# Antibody Fv variants against a bacterial RimI-like enzyme

The target was a bacterial ribosomal protein S18 acetylase RimI-like enzyme.

Target sequence: METLRELLIEDYEQCMELWGNTEGMALSDADSKESIYRYLVRNPGMSFVATEGDRVIGTILCGHDGRRGYIYHVAVDTAYRGRAIGQKLAKAGLDKLREEGIAKCHIMVIEENEIGNYFWAKSGWSRRDGILLYSSNT

Starting Fv, with VH and VL each numbered sequentially: VH: QVQLVQSGAEVKKPGASVKVSCKASGYTFTNHNMHWVRQAPGQGLEWMGRIIPLGGLTKYAPRLQDRVTMTRDTSTSTVYMELSSLRSEDTAVYYCARLTWNSGLKFYWGQGTTVTVSS VL: DVVMTQSPLSLPVTLGQPASISCKSSQSLQSSGGVNSLNWFQQRPGQSPRRLIYEASNLDSGVPDRFSGSGSGTDFTLKISRVEAEDVGVYYCMQDWEYPFTFGQGTRLEIK

Backbone model:
């Protein structure tokens, strides 16, 4: 049976392996080991892995900016689908955000990611239309 | 259109090294892991290892661990496989492959690079 | 290392007849979720390999439905319901349950 526990930097290689094998996952320099460590230090105790033994079979990155929560990289090994692991991970992240006093959480999903969009809709999340995401390098 | 284009054929002497390149195009290079698989003449397939392009994290087959090095250059979307202390049994076709083990994503293989080790 | 053993190694088949290839692993490839980390590849003469089946029984996109995979744990089977001329080649099973990933020895399918 899977165990949920805090995501630690020691999990990095297994997380990257899972992310690089997950449909709809976009990876960038924000996912370097250094960047992930910095993210975890800034958002302590908010990110989780699902494990079976020593094997990482699911992930969630979770954090906030003091106003809103943000979730990234929800991934579940397809060998372990059908056990609601993604939903358990999302709940763990939302519970931590509530403990931090953050009442609302956002996630960005690639439009063509049918599996991801189905998952969030079935999990009771509300889709927001009419909002554009603009990005610039700093 | 996903393409994996490998460097050309190599002829080497025993004891030398070979470095094979695999240039990826048609997708975001850092989103997918890259594997190397080889096939000796008339023989089956042997997995050599994989590299995670973001960060350069590697895992090698134990049989080859002391002789294989995989690297990448994200600026050119290229992975490299270097095999040292070559022996005649290293004569093979070497493939890079973008393999996604747990999804219905299409798998892509390079065209293969023939490495011949002879004295 | 997980040892993958295929049988038969040579499979002559008459056009239009069924073909069956067995693959056995030295340890279970089945997760606690019931998913088997077993793949089937086809290599046509002079070509790079092509995945046919993933997770033991799922047909890859673009693969004709005359191919099917079955089995669980340590015993797996690839079937072709009616062999066509284009099916000539070598077939490999491969496990991706644990590193190092390992292949069966291959089964050469030929039209007799």
């Amino acid at each position: 049976m899977e165990t949920l526990r805090e995501l630690l930097i020691e999990d990095y290689e297994q997380c990257m392996e899972l992310w690089g094998n997950t449909e709809g996952m976009a990876l960038s320099d924000a996912d370097s080991k250094e960047s992930i460590y910095r993210y975890l230090v800034r958002n302590p105790g908010m990110s989780f892995v699902a494990t079976e033994g020593d094997r990482v079979i699911g992930t969630i990155l979770c954090g906030h900016d003091g106003r809103r929560g943000y979730i990234y990289h929800v991934a579940v090994d397809t060998a372990y689908r059908g056990r609601a692991i993604g939903q358990k991970l999302a709940k763990a992240g939302l519970d931590k955000l509530r403990e931090e006093g953050i009442a609302k959480c956002h996630i960005m999903v690639i439009e063509e990611n049918e599996i991801g969009n189905y998952f969030w809709a079935k999990s009771g999340w509300s889709r927001r239309d009419g909002i554009l995401l603009y990005s610039s390098n700093t | 259109q996903v393409q994996l284009v490998q460097s050309g054929a190599e002829v080497k002497k025993p004891g030398a090294s070979v470095k094979v390149s695999c240039k990826a195009s048609g997708y975001t290079f850092t989103n997918h892991n890259m594997h190397w698989v080889r096939q000796a003449p008339g023989q089956g397939l042997e997995w050599m290892g994989r590299i995670i392009p973001l960060g350069g994290l590697t895992k090698y087959a134990p049989r080859l661990q002391d002789r294989v090095t995989m690297t990448r250059d994200t600026s050119t979307s290229t992975v490299y496989m270097e095999l040292s202390s070559l022996r005649s049994e290293d004569t093979a076709v070497y493939y890079c492959a973008r393999l996604t083990w747990n999804s219905g994503l299409k798998f892509y293989w390079g065209q293969g690079t023939t490495v011949t080790v002879s004295s | 290392d997980v040892v993958m053993t295929q049988s038969p190694l040579s499979l002559p088949v008459t056009l239009g007849q069924p073909a069956s290839i067995s693959c056995k692993s030295s340890q279970s490839l089945q997760s606690s979720g019931g998913v088997n980390s077993l793949n089937w590849f086809q290599q046509r003469p002079g070509q790079s390999p092509r995945r046919l089946i993933y997770e033991a029984s799922n047909l890859d996109s673009g693969v004709p439905d005359r191919f099917s995979g079955s089995g669980s744990g340590t015993d797996f089977t690839l079937k072709i319901s009616r062999v066509e001329a284009e099916d000539v080649g070598v077939y490999y099973c491969m496990q991706d349950w644990e590193y190092p990933f390992t292949f069966g020895q291959g089964t050469r399918l030929e039209i007799k």

All structures and effects on binding were computational predictions, not measurements.

## VH I52R

VH Ile52, in CDR-H2, lay against Met16 and Glu17 on a target helix. The I52R variant was predicted to be a far weaker binder than the starting design, which remained the baseline. It could not be placed reliably on the target. Despite the nearby glutamate, a long, charged arginine probably fitted poorly where a compact hydrophobic side chain had been.

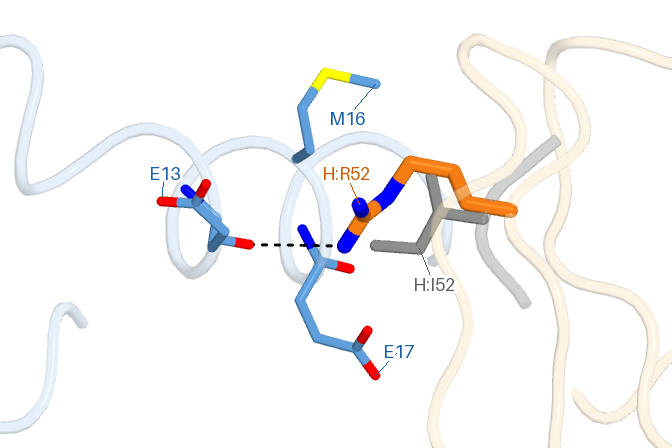
VH I52R, with the old side chain in gray, the new one in orange, and target Glu13, Met16 and Glu17 in blue. These views use one predicted model apiece and draw its polar contacts as dashes; some don't hold up in repeat predictions, and the text doesn't count them.

## VH L54H/VL E55Q

VH Leu54 (CDR-H2) contacted target Met16, Ser28 and Asp31, while VL Glu55 (CDR-L2) hydrogen-bonded to target Thr78. Set against the baseline, the variant was a weaker binder in the prediction and was dropped.

VL Gln55 kept its hydrogen bond. VH His54 contacted target Met16, Leu27 and Asp31 and bonded to the Ser28 backbone. VH Asn102 gained bonds to target Thr78, but VH Thr30 lost its bond to the target Leu27 backbone. A polar ring may suit the methionine less well than leucine does, although neither replacement was tested alone.

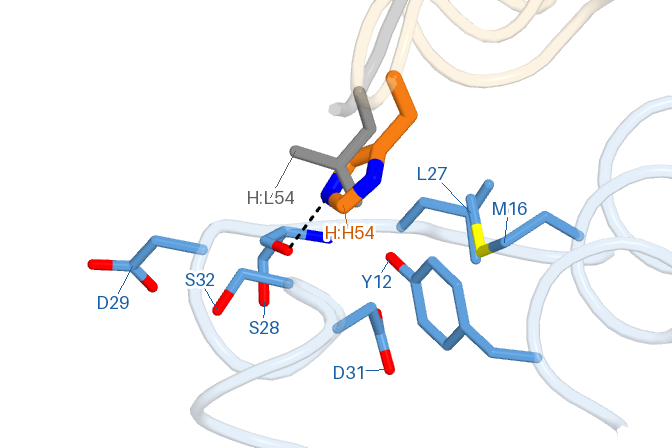
VH L54H with nearby target residues, including Met16, Leu27, Ser28 and Asp31.

## VH N31L/VL E55N

VH Asn31 (CDR-H1) touched target Ala26 and hydrogen-bonded to the Leu27 backbone, and VL Glu55 bonded to target Thr78. With both replaced, the predicted interaction was severely undermined, and the baseline stood. No dependable binding geometry emerged. Leucine has no side-chain group for hydrogen bonding to the target loop, which may explain part of the joint effect.

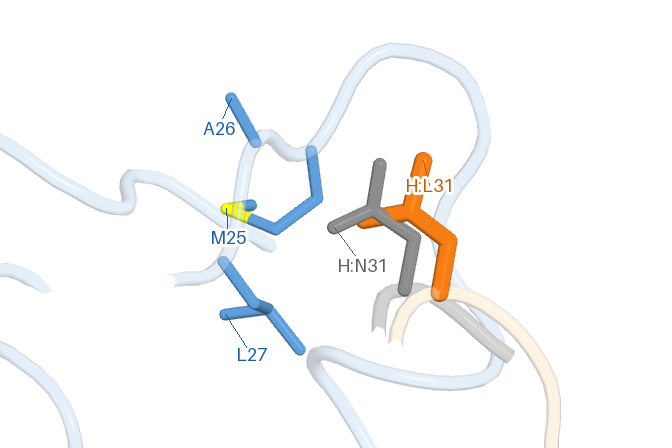
VH N31L beside target Met25, Ala26 and Leu27.

## VH R50K/VL Y99D

VH Arg50 (CDR-H2) formed salt bridges with target Glu13 and Glu17, and VL Tyr99 (CDR-L3) rested against and hydrogen-bonded to the same Glu17. The variant was computed to be a far weaker binder than the baseline and was discarded. Its position on the target was uncertain. Lysine may have been unable to span both glutamates, and aspartate may have been repelled by them.

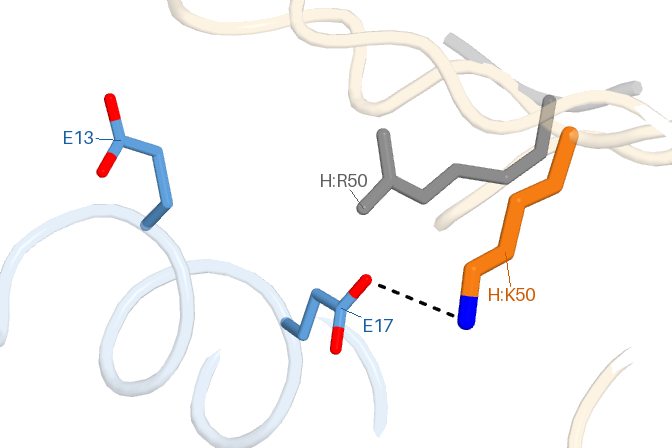
VH R50K with target Glu13 and Glu17.

## VH K59D/VL S31T

VH Lys59 (CDR-H2) only grazed target Glu13. VL Ser31 (CDR-L1) sat against target Ala79 and Tyr80 and hydrogen-bonded to the Ala79 backbone. Compared with the baseline, the variant was a far weaker predicted binder and was not kept. The modelled complex was too uncertain to assign contacts. Charge repulsion near Glu13 and crowding by threonine's extra methyl group were both plausible causes.

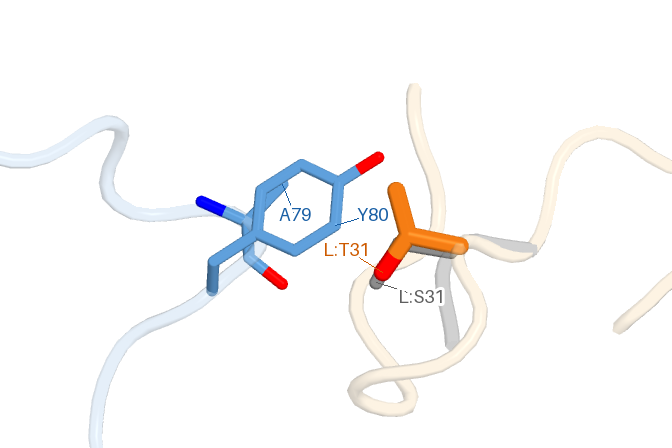
VL S31T laid onto the earlier design's pose, with target Ala79 and Tyr80.

## VH G55A

VH Gly55, in CDR-H2, had no consistent contact with the target. Due to G55A, the predicted interaction was reinforced, and this variant became the baseline. The new methyl group met target Tyr12, and VH Trp101 gained contacts with target Leu18 and Asp77. Alanine probably extended the hydrophobic face of CDR-H2 and may also have stiffened the loop.

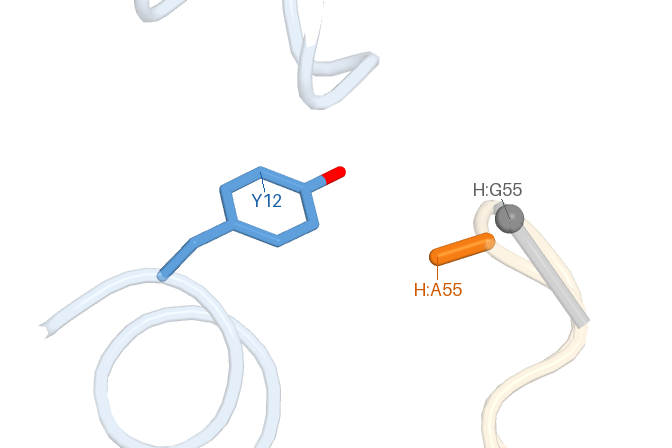
VH G55A next to target Tyr12.

## VL G34A

VL Gly34, in CDR-L1, also lacked a persistent target contact. The G34A variant was about the same as the baseline in predicted binding and was not carried forward. Alanine did not engage the target either, so its methyl group apparently had no surface to cover.

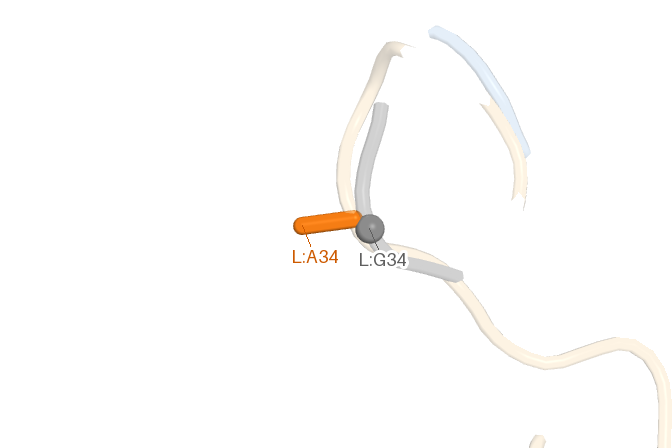
VL G34A, with no target residue close enough to be drawn.

## VH K59H/L99D

VH Lys59 and VH Leu99 (CDR-H3) made only marginal contact with target Glu13 and Asn21, respectively. Relative to the baseline, the variant was expected to bind far more weakly and was rejected. No reliable complex was obtained. Aspartate may have disturbed hydrophobic packing at the base of CDR-H3, while histidine would have removed most of the positive charge at position 59.

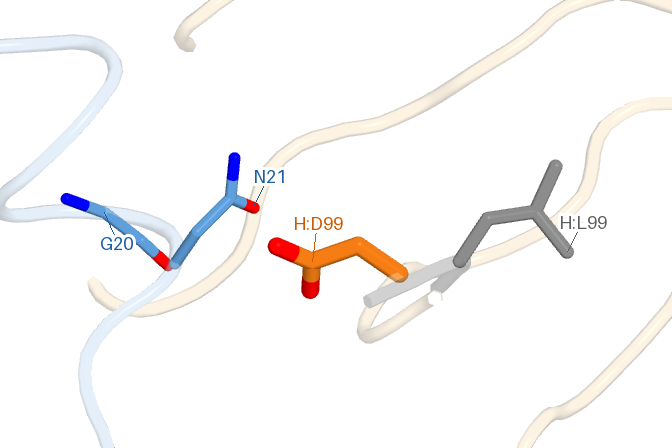
VH L99D near target Gly20 and Asn21.

## VL E55D

In the current baseline, VL Glu55 formed a salt bridge with target Arg81. After E55D, the modelled interaction was essentially undisturbed, and glutamate was retained. The shorter aspartate made no lasting target contact, which suggested that the salt bridge contributed little.

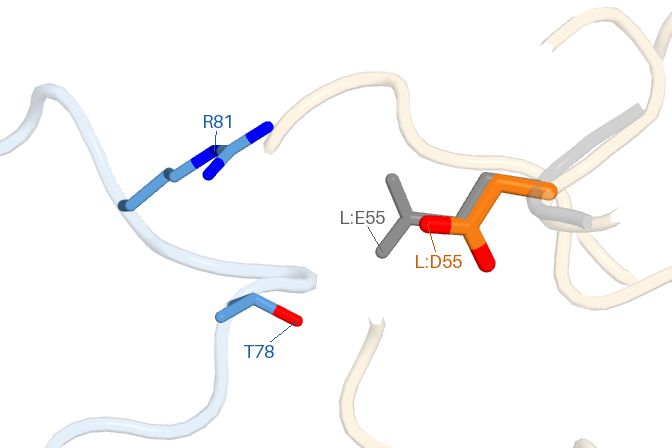
VL E55D with target Thr78 and Arg81.

## VH A55G/VL S31T

VH Ala55 contacted target Tyr12, and VL Ser31 engaged target Ala79 and Tyr80. The variant was predicted to be a far weaker binder than the baseline and was set aside.

Glycine gave up the Tyr12 contact, and VH Trp101 lost a backbone hydrogen bond to target Asn21. Undoing the earlier gain probably accounted for part of the decline. VL Thr31 may have added to it, as both variants carrying it fared badly, but it kept serine's contacts and showed no evident defect.

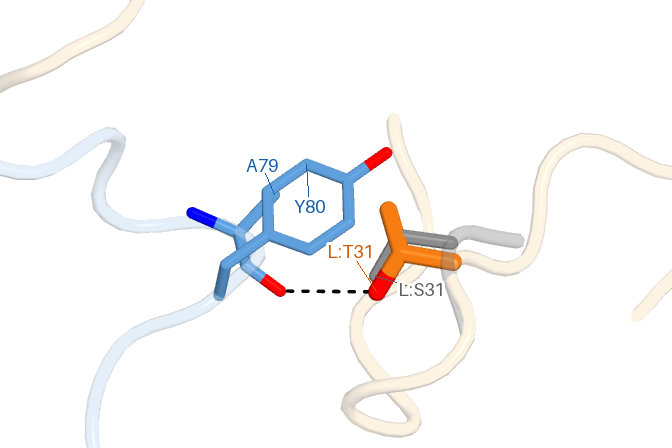
VL S31T beside target Ala79 and Tyr80.

## VH N33L

VH Asn33, in CDR-H1, hydrogen-bonded to target Glu17 and lay over Gly20. Set against the baseline, N33L was a stronger predicted binder and was adopted alongside VH G55A. Leucine kept the Gly20 contact without the hydrogen bond. Glycine leaves a flat patch on a helix, which a nonpolar side chain may cover more favorably, and Glu17 had other polar partners.

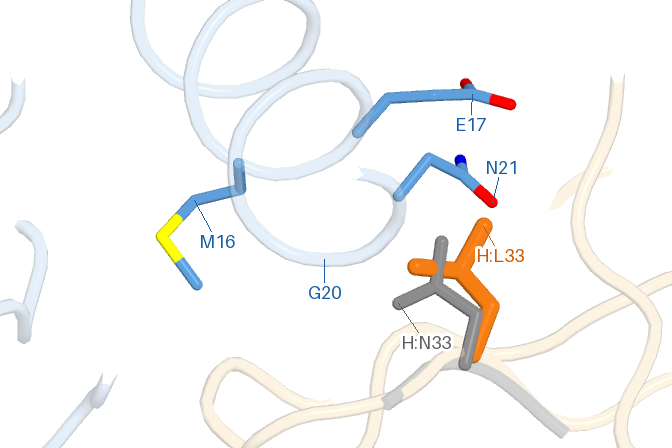
VH N33L with target Met16, Glu17, Gly20 and Asn21.

## VH L99S

VH Leu99 made only glancing contact with target Asn21. Due to L99S, the computed interaction was undermined, so leucine stayed. Serine was just as peripheral, but VH Trp101 lost its packing against target Glu17 and Asn21, while VH Lys59 gained a salt bridge with target Glu13. Leucine may therefore act indirectly by supporting CDR-H3, which would also fit the result for the variant containing L99D.

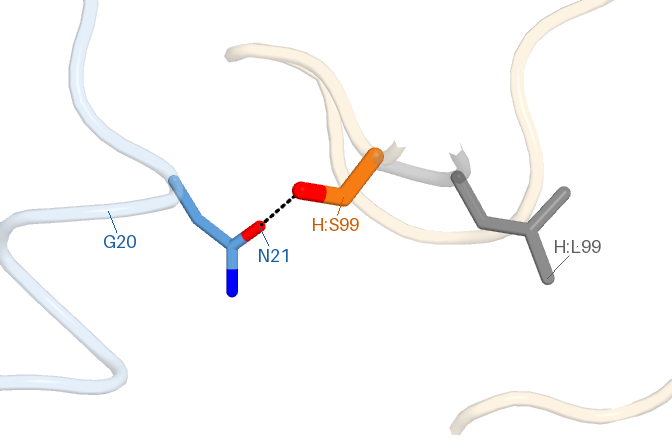
VH L99S near target Gly20 and Asn21.

## VL W97Y

VL Trp97, in CDR-L3, leaned on target Arg55 and hydrogen-bonded to it through its own backbone. The W97Y variant was predicted to bind about as well as the baseline, which was left unchanged. Tyrosine kept the backbone bond but lost the packing, suggesting that the larger ring was dispensable.

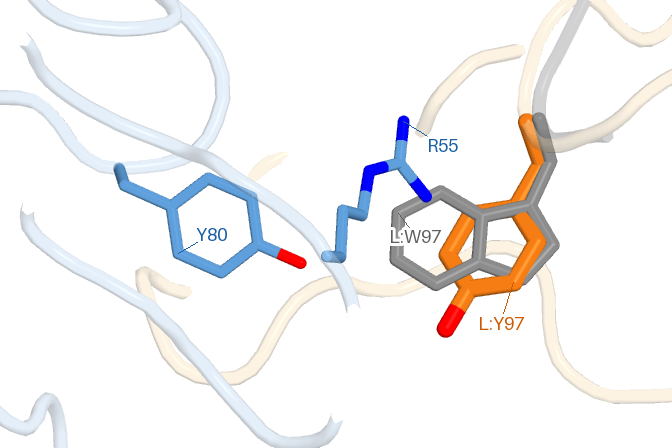
VL W97Y with target Arg55 and Tyr80.

## VH T100N/F107P

In CDR-H3, VH Thr100 rested against target Asn21, whereas VH Phe107 had no stable target contact. Compared with the baseline, the variant was modelled as a stronger binder, and both replacements were kept. VH Asn100 hydrogen-bonded to the target Asn21 backbone, while VH Pro107 still did not engage the target. The new bond, a loop restrained by proline, or both could have been responsible.

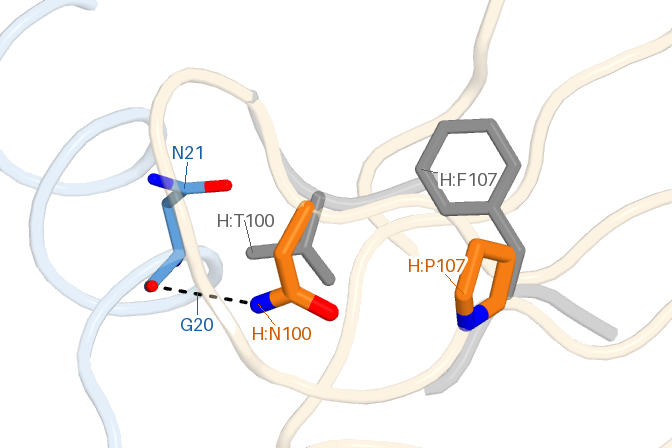
VH T100N/F107P with target Gly20 and Asn21.

## VH I52L/VL Y99R

VH Ile52 contacted target Met16 and Glu17, and VL Tyr99 touched and hydrogen-bonded to that glutamate. With these replacements, the predicted interaction was severely undermined, and the baseline was retained.

VL Arg99 formed a salt bridge with target Glu17, but VH Leu52 reached only Met16. VH Ala55 lost target Tyr12, and VH Trp101 lost its hydrogen bond to Glu17. A new bond from VH Asn100 to target Asn21 and a contact between VL Trp97 and target Tyr80 did not compensate. Shape around the helix seemed to matter more than added charge, although the two effects were not separated.

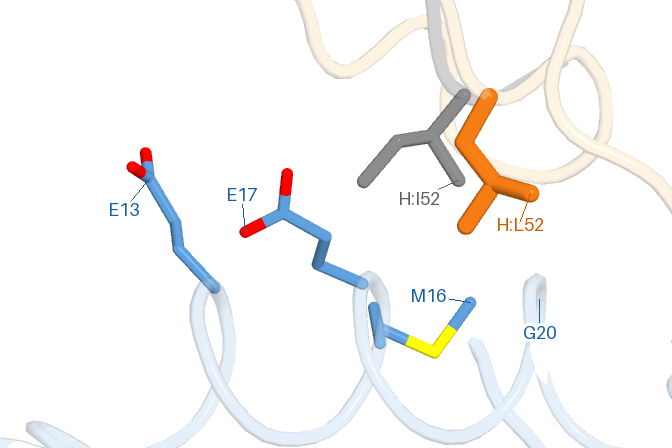
VH I52L with target Glu13, Met16, Glu17 and Gly20.

## The VH N33L/G55A/T100N/F107P design

The best design carried VH N33L/G55A/T100N/F107P with an unchanged VL. It was predicted to bind far more strongly than the starting Fv, and its interface was modelled with confidence.

Final sequence: VH: QVQLVQSGAEVKKPGASVKVSCKASGYTFTNHLMHWVRQAPGQGLEWMGRIIPLAGLTKYAPRLQDRVTMTRDTSTSTVYMELSSLRSEDTAVYYCARLNWNSGLKPYWGQGTTVTVSS VL: DVVMTQSPLSLPVTLGQPASISCKSSQSLQSSGGVNSLNWFQQRPGQSPRRLIYEASNLDSGVPDRFSGSGSGTDFTLKISRVEAEDVGVYYCMQDWEYPFTFGQGTRLEIK

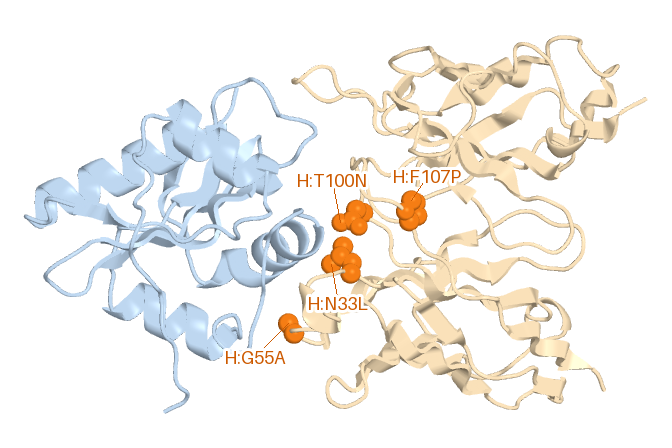
The final complex, with the target in pale blue, the binder in pale orange, and side chains that differ from the start as orange spheres.

## What the predictions favored

The predictions favored nonpolar coverage of the target helix from Tyr12 to Gly20, supplied by VH Leu33, Ile52, Leu54, Ala55 and Leu57. Its glutamates were met by VH Arg50, with VL Tyr99 and VH Trp101 also bonding to Glu17. In CDR-H3, a hydrophobic VH Leu99 and the Asn100/Pro107 pair were preferred. Small polar side chains at VH Asn31 and VL Ser31 bonded to target loop backbones, whereas VL positions 34, 55 and 97 tolerated conservative replacements without benefit.

The clearest replacements to avoid were arginine at VH 52 and serine at VH 99. Paired replacements also argued, less directly, against adding acidic residues near target Glu13 and Glu17, reshaping the side chains around Glu17, or altering position 31 in either chain. An extra salt bridge or hydrogen bond did not by itself ensure stronger predicted binding.